# Designing a minibinder for a ChrR-like cupin

The target is a ChrR-like cupin domain-containing protein from Actinomycetes.

Target sequence: MGPSAISTGRDDLGKVMVRTAADLAVEPWEDLRGIEGATHKVLWQSGATVLGLIRVEAGRSKPAHTHHGAHHHMLITRGSCVMLGQRVDEGSYVYVPPGVEHAVDDVGPDGVEFFYTYRPVEVGPAADDGQVVAHPV

Starting binder: MRLLKIFLFDVQDKDGDKFQATVFVFEDDNGNIEAFPQDSGSGIEVDDEELSEELEEEAKELYRR

Here is the predicted structure of the unmutated complex.
Amino acid sequence: MGPSAISTGRDDLGKVMVRTAADLAVEPWEDLRGIEGATHKVLWQSGATVLGLIRVEAGRSKPAHTHHGAHHHMLITRGSCVMLGQRVDEGSYVYVPPGVEHAVDDVGPDGVEFFYTYRPVEVGPAADDGQVVAHPV
Amino acid sequence: MRLLKIFLFDVQDKDGDKFQATVFVFEDDNGNIEAFPQDSGSGIEVDDEELSEELEEEAKELYRR
Repeated sequence: MGPSAISTGRDDLGKVMVRTAADLAVEPWEDLRGIEGATHKVLWQSGATVLGLIRVEAGRSKPAHTHHGAHHHMLITRGSCVMLGQRVDEGSYVYVPPGVEHAVDDVGPDGVEFFYTYRPVEVGPAADDGQVVAHPV
Repeated sequence: MRLLKIFLFDVQDKDGDKFQATVFVFEDDNGNIEAFPQDSGSGIEVDDEELSEELEEEAKELYRR
């Protein structure tokens, strides 16, 4: 019923990593829970920071969602889709800040694949939020 | 809102599916502590309501320690 255990997580921080295309090709794609036709590979993780690859099949979508505490950077590596009202394809860069709803829509005939980064916002002092809000960069 | 802490849990939903959840703990403008459980892989809010409530409660408890 409840959480089984606090996750120790994968910790790749401080370790050199080289994975060639051939190395990645033999790694299985894992289903994204609850999203039919979407899969991922986690390339690097430390705590809540995750870097990986996502694939969405033609005719499918990744439904609208919001990342409450993390920046979401994407680079399209294959195919195309619509994000934030714009069609993006190979070479396109997309950044979605925390709290902004987005989806992977209208996936093209070759599907879409992209490198993504799920980068948490900095954990700040708890005591003073008003002045920090006034000076975003 | 201001992010205070992030927790990771290995969980199992009511259907037996195991996954990792990320729980973001925030302080709202009134000083109340709120927690938002999300599936670490998809980034989508945990939709198992009982599990979500348990994750919220556990994350808040751990933060207060």

Every structure and outcome described here is computed rather than measured.

## Step 1: Positions 24 and 38

Changing binder phenylalanine 24 and glutamine 38 to tyrosine, we'd expect stronger binding than the starting design's. The start has no reliable pose, but now the binder settles into place. From neighboring strands, Tyr24 rests against target His67 and Gly69, while Tyr38 meets target His67 and hydrogen-bonds to the His68 backbone. Tyrosine offers both a flat ring and a hydroxyl, which plausibly suits this histidine-rich loop. The pair becomes the current lead.

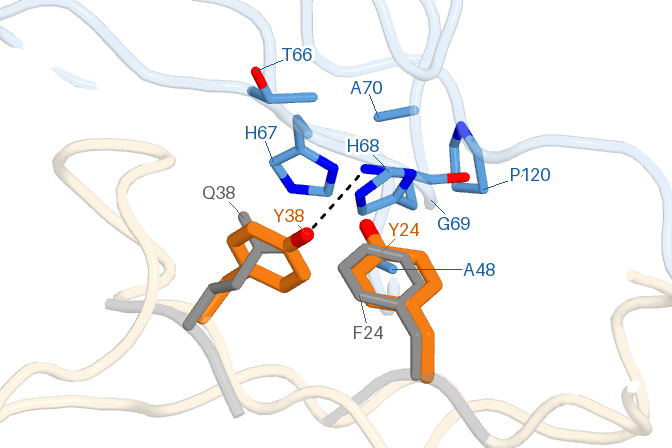
Phenylalanine 24 and glutamine 38 to tyrosine near target His67, His68 and Gly69, with old side chains gray, new ones orange and target residues blue. Here and below, any dashes link polar atoms that lie close in one sampled model; the text follows the consensus of the predictions, so the two can differ.

## Step 2: Positions 43 and 51

With glycine 43 to asparagine and leucine 51 to isoleucine, the binder is predicted to engage less strongly than the current lead. Its pose becomes uncertain. Binder Gly43 only grazes target His65, His67 and Tyr118, and helix residue Leu51 makes no consistent contact. The loop may need glycine's flexibility, but either change could be responsible.

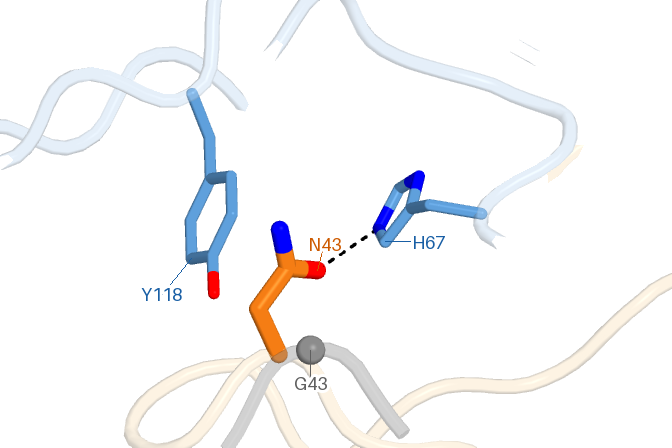
Glycine 43 to asparagine, with target His67 and Tyr118.

## Step 3: Position 24

Tyrosine 24 to threonine seems to disfavor the modelled complex. No dependable pose remains. A short, branched side chain probably cannot replace the ring lying against target His67 and Gly69, even though it keeps a hydroxyl.

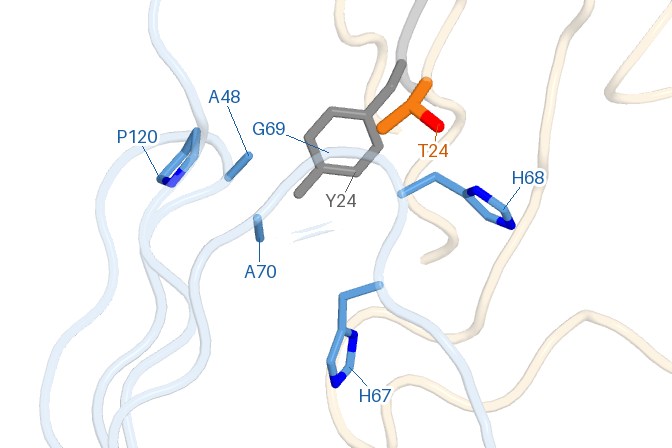
Tyrosine 24 to threonine, with target His67 and Gly69.

## Step 4: Positions 8, 38, 41 and 43

After leucine 8 to valine, tyrosine 38 to valine, glycine 41 to glutamate and glycine 43 to tyrosine, predicted binding deteriorates. The binder loses its defined placement. Valine cannot reproduce Tyr38's hydrogen bond to target His68, and has less reach than Leu8, which touches target Gly47. Both loop glycines also gain bulk near target Tyr118, leaving several suspects.

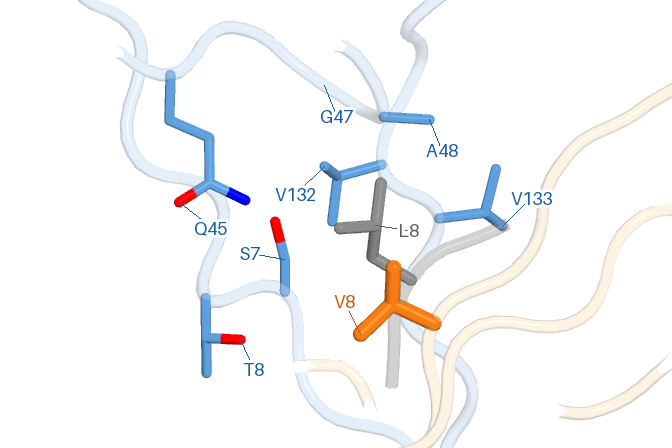
Leucine 8 to valine, with target Ser7 and Gly47.

## Step 5: Positions 19 and 24

For phenylalanine 19 to leucine with tyrosine 24 to phenylalanine, we'd expect weaker binding than the current lead's. The docking is unresolved. Binder Phe19 lies against target Arg33, and aromatic rings often pair well with arginine. Losing that ring may matter, as may losing Tyr24's hydroxyl.

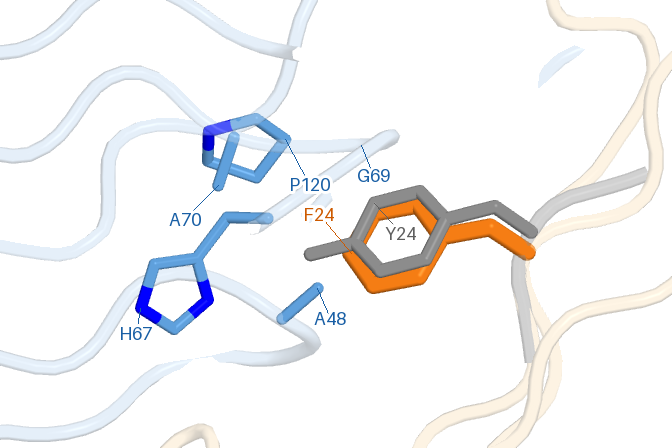
Tyrosine 24 to phenylalanine, with target His67 and Gly69.

## Step 6: Positions 20, 26, 41 and 51

A variant combining glutamine 20 to asparagine, phenylalanine 26 to histidine, glycine 41 to threonine and leucine 51 to methionine is predicted to engage less strongly. It finds no convincing pose. Asparagine may be too short for Gln20's hydrogen bonds to target Ser7 and Gln45, and histidine is more polar than the Phe26 that covers target His68 and Gly69. Neither explanation is tested alone.

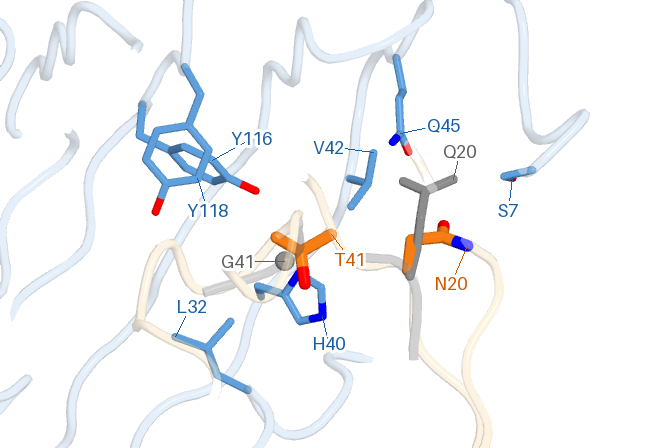
Glycine 41 to threonine and glutamine 20 to asparagine, with target Ser7, Gln45 and Tyr118.

## Step 7: Positions 8, 11, 24 and 63

Together, leucine 8 to methionine, valine 11 to phenylalanine, tyrosine 24 to asparagine and tyrosine 63 to histidine seem to strongly disfavor the modelled complex. No clear pose survives. Removing the ring at 24 echoes step 3, though the other changes may add to the damage. Binder Val11 and Tyr63 have no regular target contacts, so any effect there could be indirect.

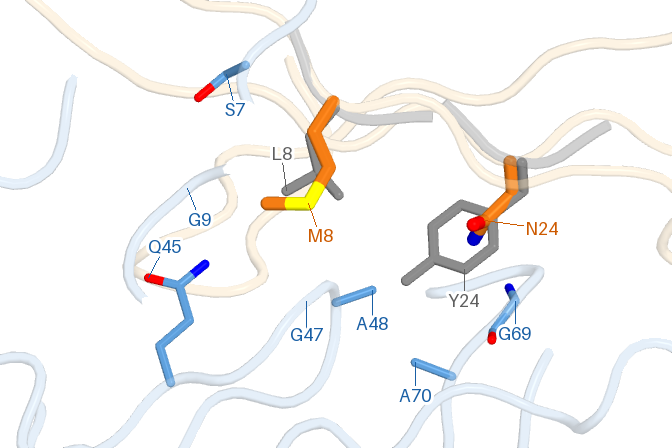
Leucine 8 to methionine and tyrosine 24 to asparagine, with target Ser7, Gly47 and Gly69.

## Step 8: Position 42

After serine 42 to methionine, predicted binding deteriorates. In the current lead, this loop residue makes backbone hydrogen bonds to target Lys62 and Tyr118. The variant has no trustworthy pose, so its contacts cannot tell us why.

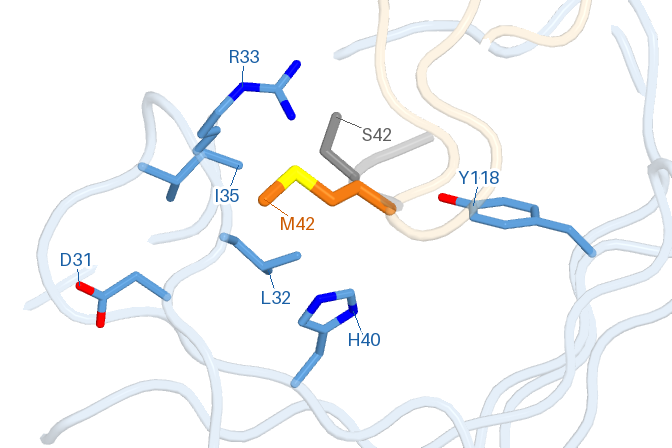
Serine 42 to methionine, with target Leu32, Arg33 and Tyr118.

## Step 9: Positions 3 and 42

For leucine 3 to alanine with serine 42 to methionine, we'd expect binding on par with the current lead's. Binder Met42 packs against target Leu32 and Arg33, keeping the Tyr118 bond but not the one to Lys62. Binder Ala3 gives up packing on target Val121 and Val123, and adds a backbone bond with Glu122 beside the existing one with Gly124. Alanine apparently offsets methionine's cost in step 8, but neither change is kept.

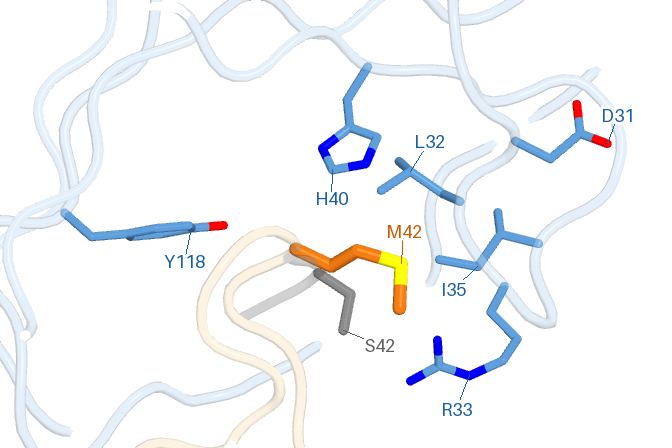
Serine 42 to methionine, with target Leu32, Arg33 and Tyr118.

## Step 10: Positions 3 and 24

With leucine 3 to methionine and tyrosine 24 to phenylalanine, the binder is predicted to engage about as strongly as the current lead. Binder Met3 extends its packing to target Gly69 and Glu122, while Phe24 keeps Gly69 but loses His67. The hydroxyl looks dispensable in this setting, which casts some suspicion on the Phe19 change in step 5. The current lead stays.

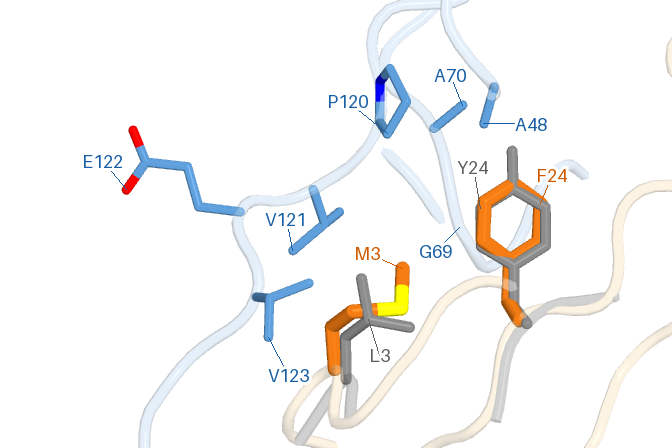
Leucine 3 to methionine and tyrosine 24 to phenylalanine, with target Gly69, Val121, Glu122 and Val123.

## Step 11: Position 8

Leucine 8 to isoleucine seems to leave the modelled complex about as favorable. Binder Ile8 preserves the backbone pairing with target Ser7 and the contact with Gly47, and now also packs against Ser7. That fits a swap of similar size and chemistry, and it is not carried forward.

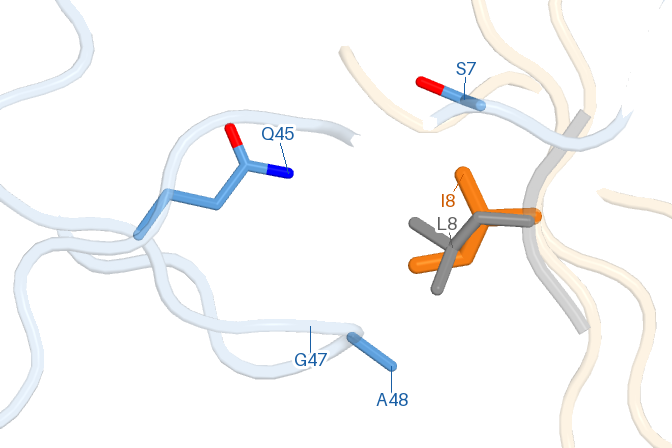
Leucine 8 to isoleucine, with target Ser7 and Gly47.

## Step 12: Positions 10, 20, 44 and 63

After aspartate 10 to serine, glutamine 20 to serine, isoleucine 44 to glutamine and tyrosine 63 to arginine, predicted binding deteriorates. The pose becomes unreliable. Binder Asp10 and Gln20 both hydrogen-bond to target Ser7, and serines may not reach it. Glutamine also puts a polar group where Ile44 packs against target Ile35, Pro63 and His65. Any of these losses could contribute.

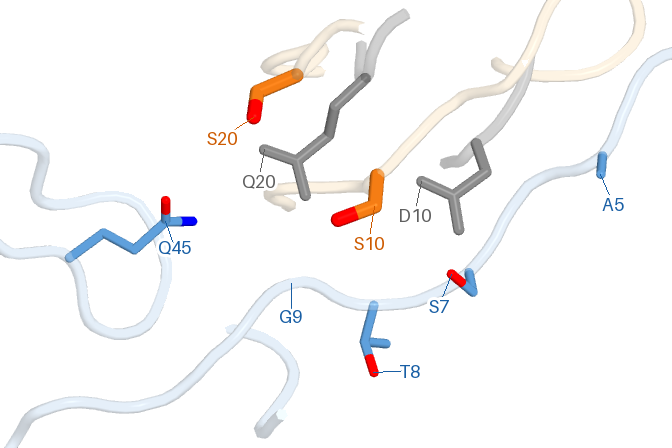
Aspartate 10 and glutamine 20 to serine, with target Ala5, Ser7 and Gln45.

## Step 13: Position 41

For glycine 41 to tyrosine, we'd expect much stronger binding than the current lead's. Glycine offers only a backbone hydrogen bond to target Tyr118. Binder Tyr41 keeps it, packs against target His40, Val42, Gln45 and Val50, and hydrogen-bonds to Gln45. A large ring with a polar tip appears to fill an unused, partly hydrophobic space. The earlier glutamate and threonine lack such a ring, though neither was tried alone. This variant becomes the current lead.

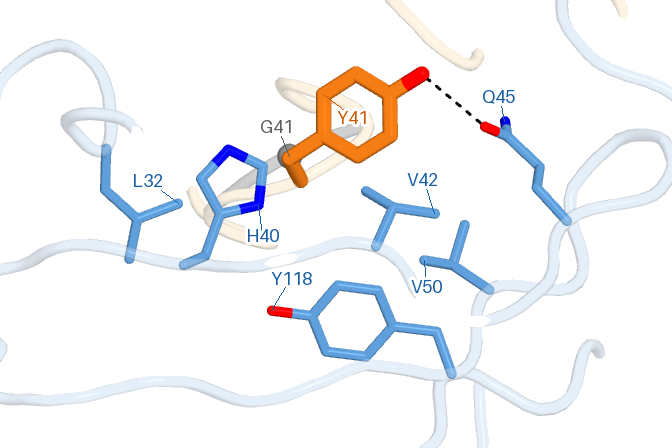
Glycine 41 to tyrosine, with target His40, Val42, Gln45, Val50 and Tyr118.

## Step 14: Positions 3, 5, 34 and 44

With leucine 3 to alanine, lysine 5 to aspartate, glutamate 34 to valine and isoleucine 44 to methionine, the binder is predicted to engage more strongly. Binder Met44 keeps isoleucine's partners, target Ile35, Pro63 and His65. Binder Ala3 still touches target Val121 and Val123 but loses Glu122 and the Gly124 bond. Asp5 just brushes target Val123, and position 34 remains without steady contact. Elsewhere, binder Ile6 gains target Val123 and Tyr38 bonds to the target's Thr66 backbone. No single change clearly explains the gain, and all four carry forward.

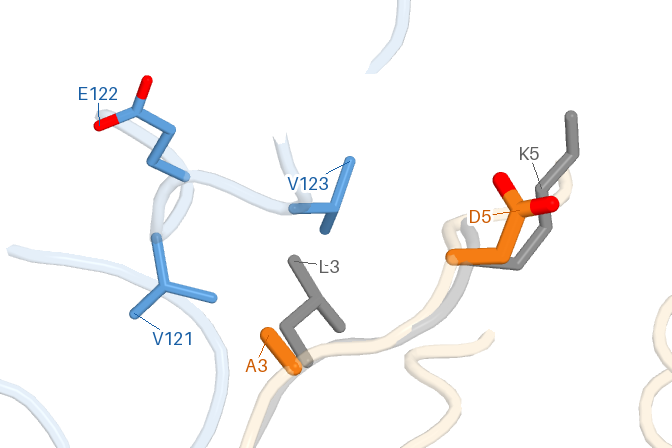
Leucine 3 to alanine and lysine 5 to aspartate, with target Val121, Glu122 and Val123.

## Step 15: Position 54

Glutamate 54 to arginine seems to leave the modelled complex essentially unaffected. This helix residue trades a faint touch on target Pro3 for packing against target Met1. Reversing the charge apparently matters little here, and glutamate stays.

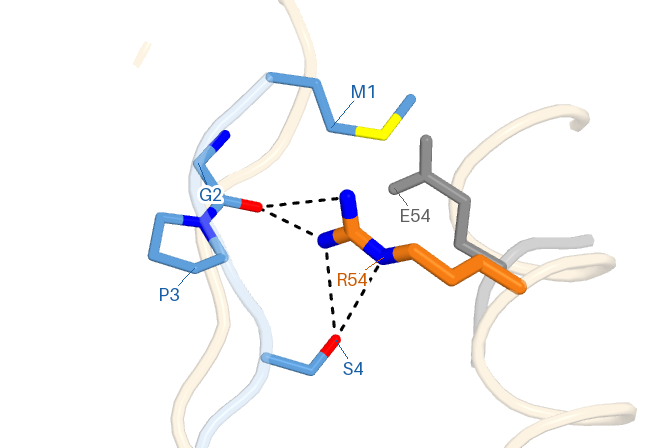
Glutamate 54 to arginine, with target Met1 and Pro3.

## Step 16: Positions 33 and 36

After isoleucine 33 and phenylalanine 36 both change to leucine, predicted binding improves. Binder Leu36 touches target His68 just as phenylalanine does, and position 33 has no lasting contact either way. The shifts lie elsewhere: binder Arg2 gains target Glu122 and Ala126, Ala3 trades its valine packing for backbone bonding with target Glu122, and Phe26 leaves target His68. The changes may subtly reseat the binder, and both enter the current lead.

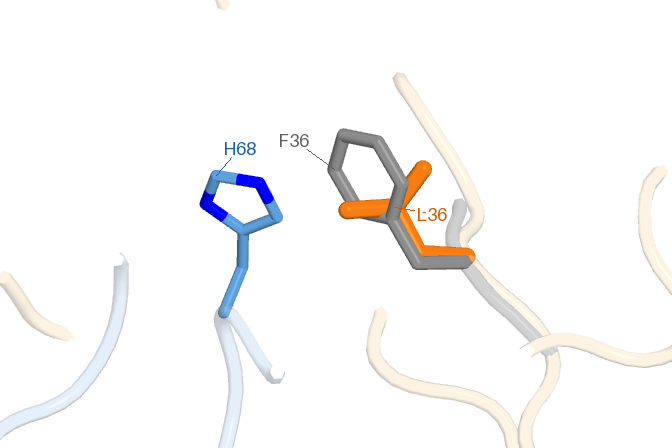
Phenylalanine 36 to leucine, with target His68.

## Step 17: Positions 3 and 44

For alanine 3 to leucine with methionine 44 to leucine, we'd expect weaker binding than the current lead's. Binder Leu3 packs along target Val121, Glu122 and Val123 but loses the Glu122 backbone bond, and Arg2 loses target Glu122 and Ala126. Binder Leu44 keeps target Ile35 and His65 but misses Pro63. Either change could account for the decline, and neither is kept.

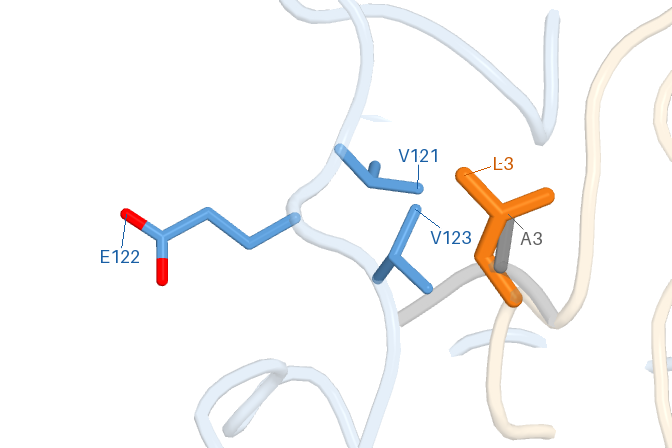
Alanine 3 to leucine, with target Val121, Glu122 and Val123.

## What this target wants

The best design comes from step 16, with a confidently modelled interface and far stronger predicted binding than the start.

Final binder: MRALDIFLFDVQDKDGDKFQATVYVFEDDNGNLVALPYDSYSGMEVDDEELSEELEEEAKELYRR

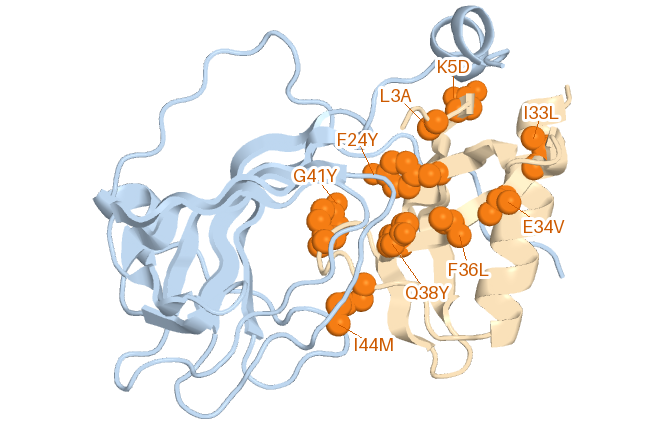
The final complex, with the target pale blue, the binder pale orange and side chains that differ from the start as orange spheres.

The predictions most clearly favor tyrosine at binder position 41, against target His40, Val42, Gln45 and Val50. They also favor aromatic rings at binder positions 24 and 38 along the target's His67 to Gly69 loop, with tyrosine supplying a hydrogen bond at 38. Methionine at 44 suits target Ile35, Pro63 and His65, and alanine at 3 allows backbone pairing with target Glu122 and Gly124, although neither is tested alone.

The modelled interface also rests on binder Leu8 and Asp10 pairing with the target backbone at Ser7 and Ala5, and on binder Gln20 bonding to target Ser7 and Gln45. Target Arg33 is met by the binder's Phe19 ring and by salt bridges from Asp13, Asp39 and Asp47.

The predictions argue against small polar residues at binder position 24 and against methionine at 42 on its own. More tentatively, since these changes come in groups, they favor keeping Gly43, the ring at 19 and the full reach of Asp10 and Gln20, and avoiding a polar side chain at 44.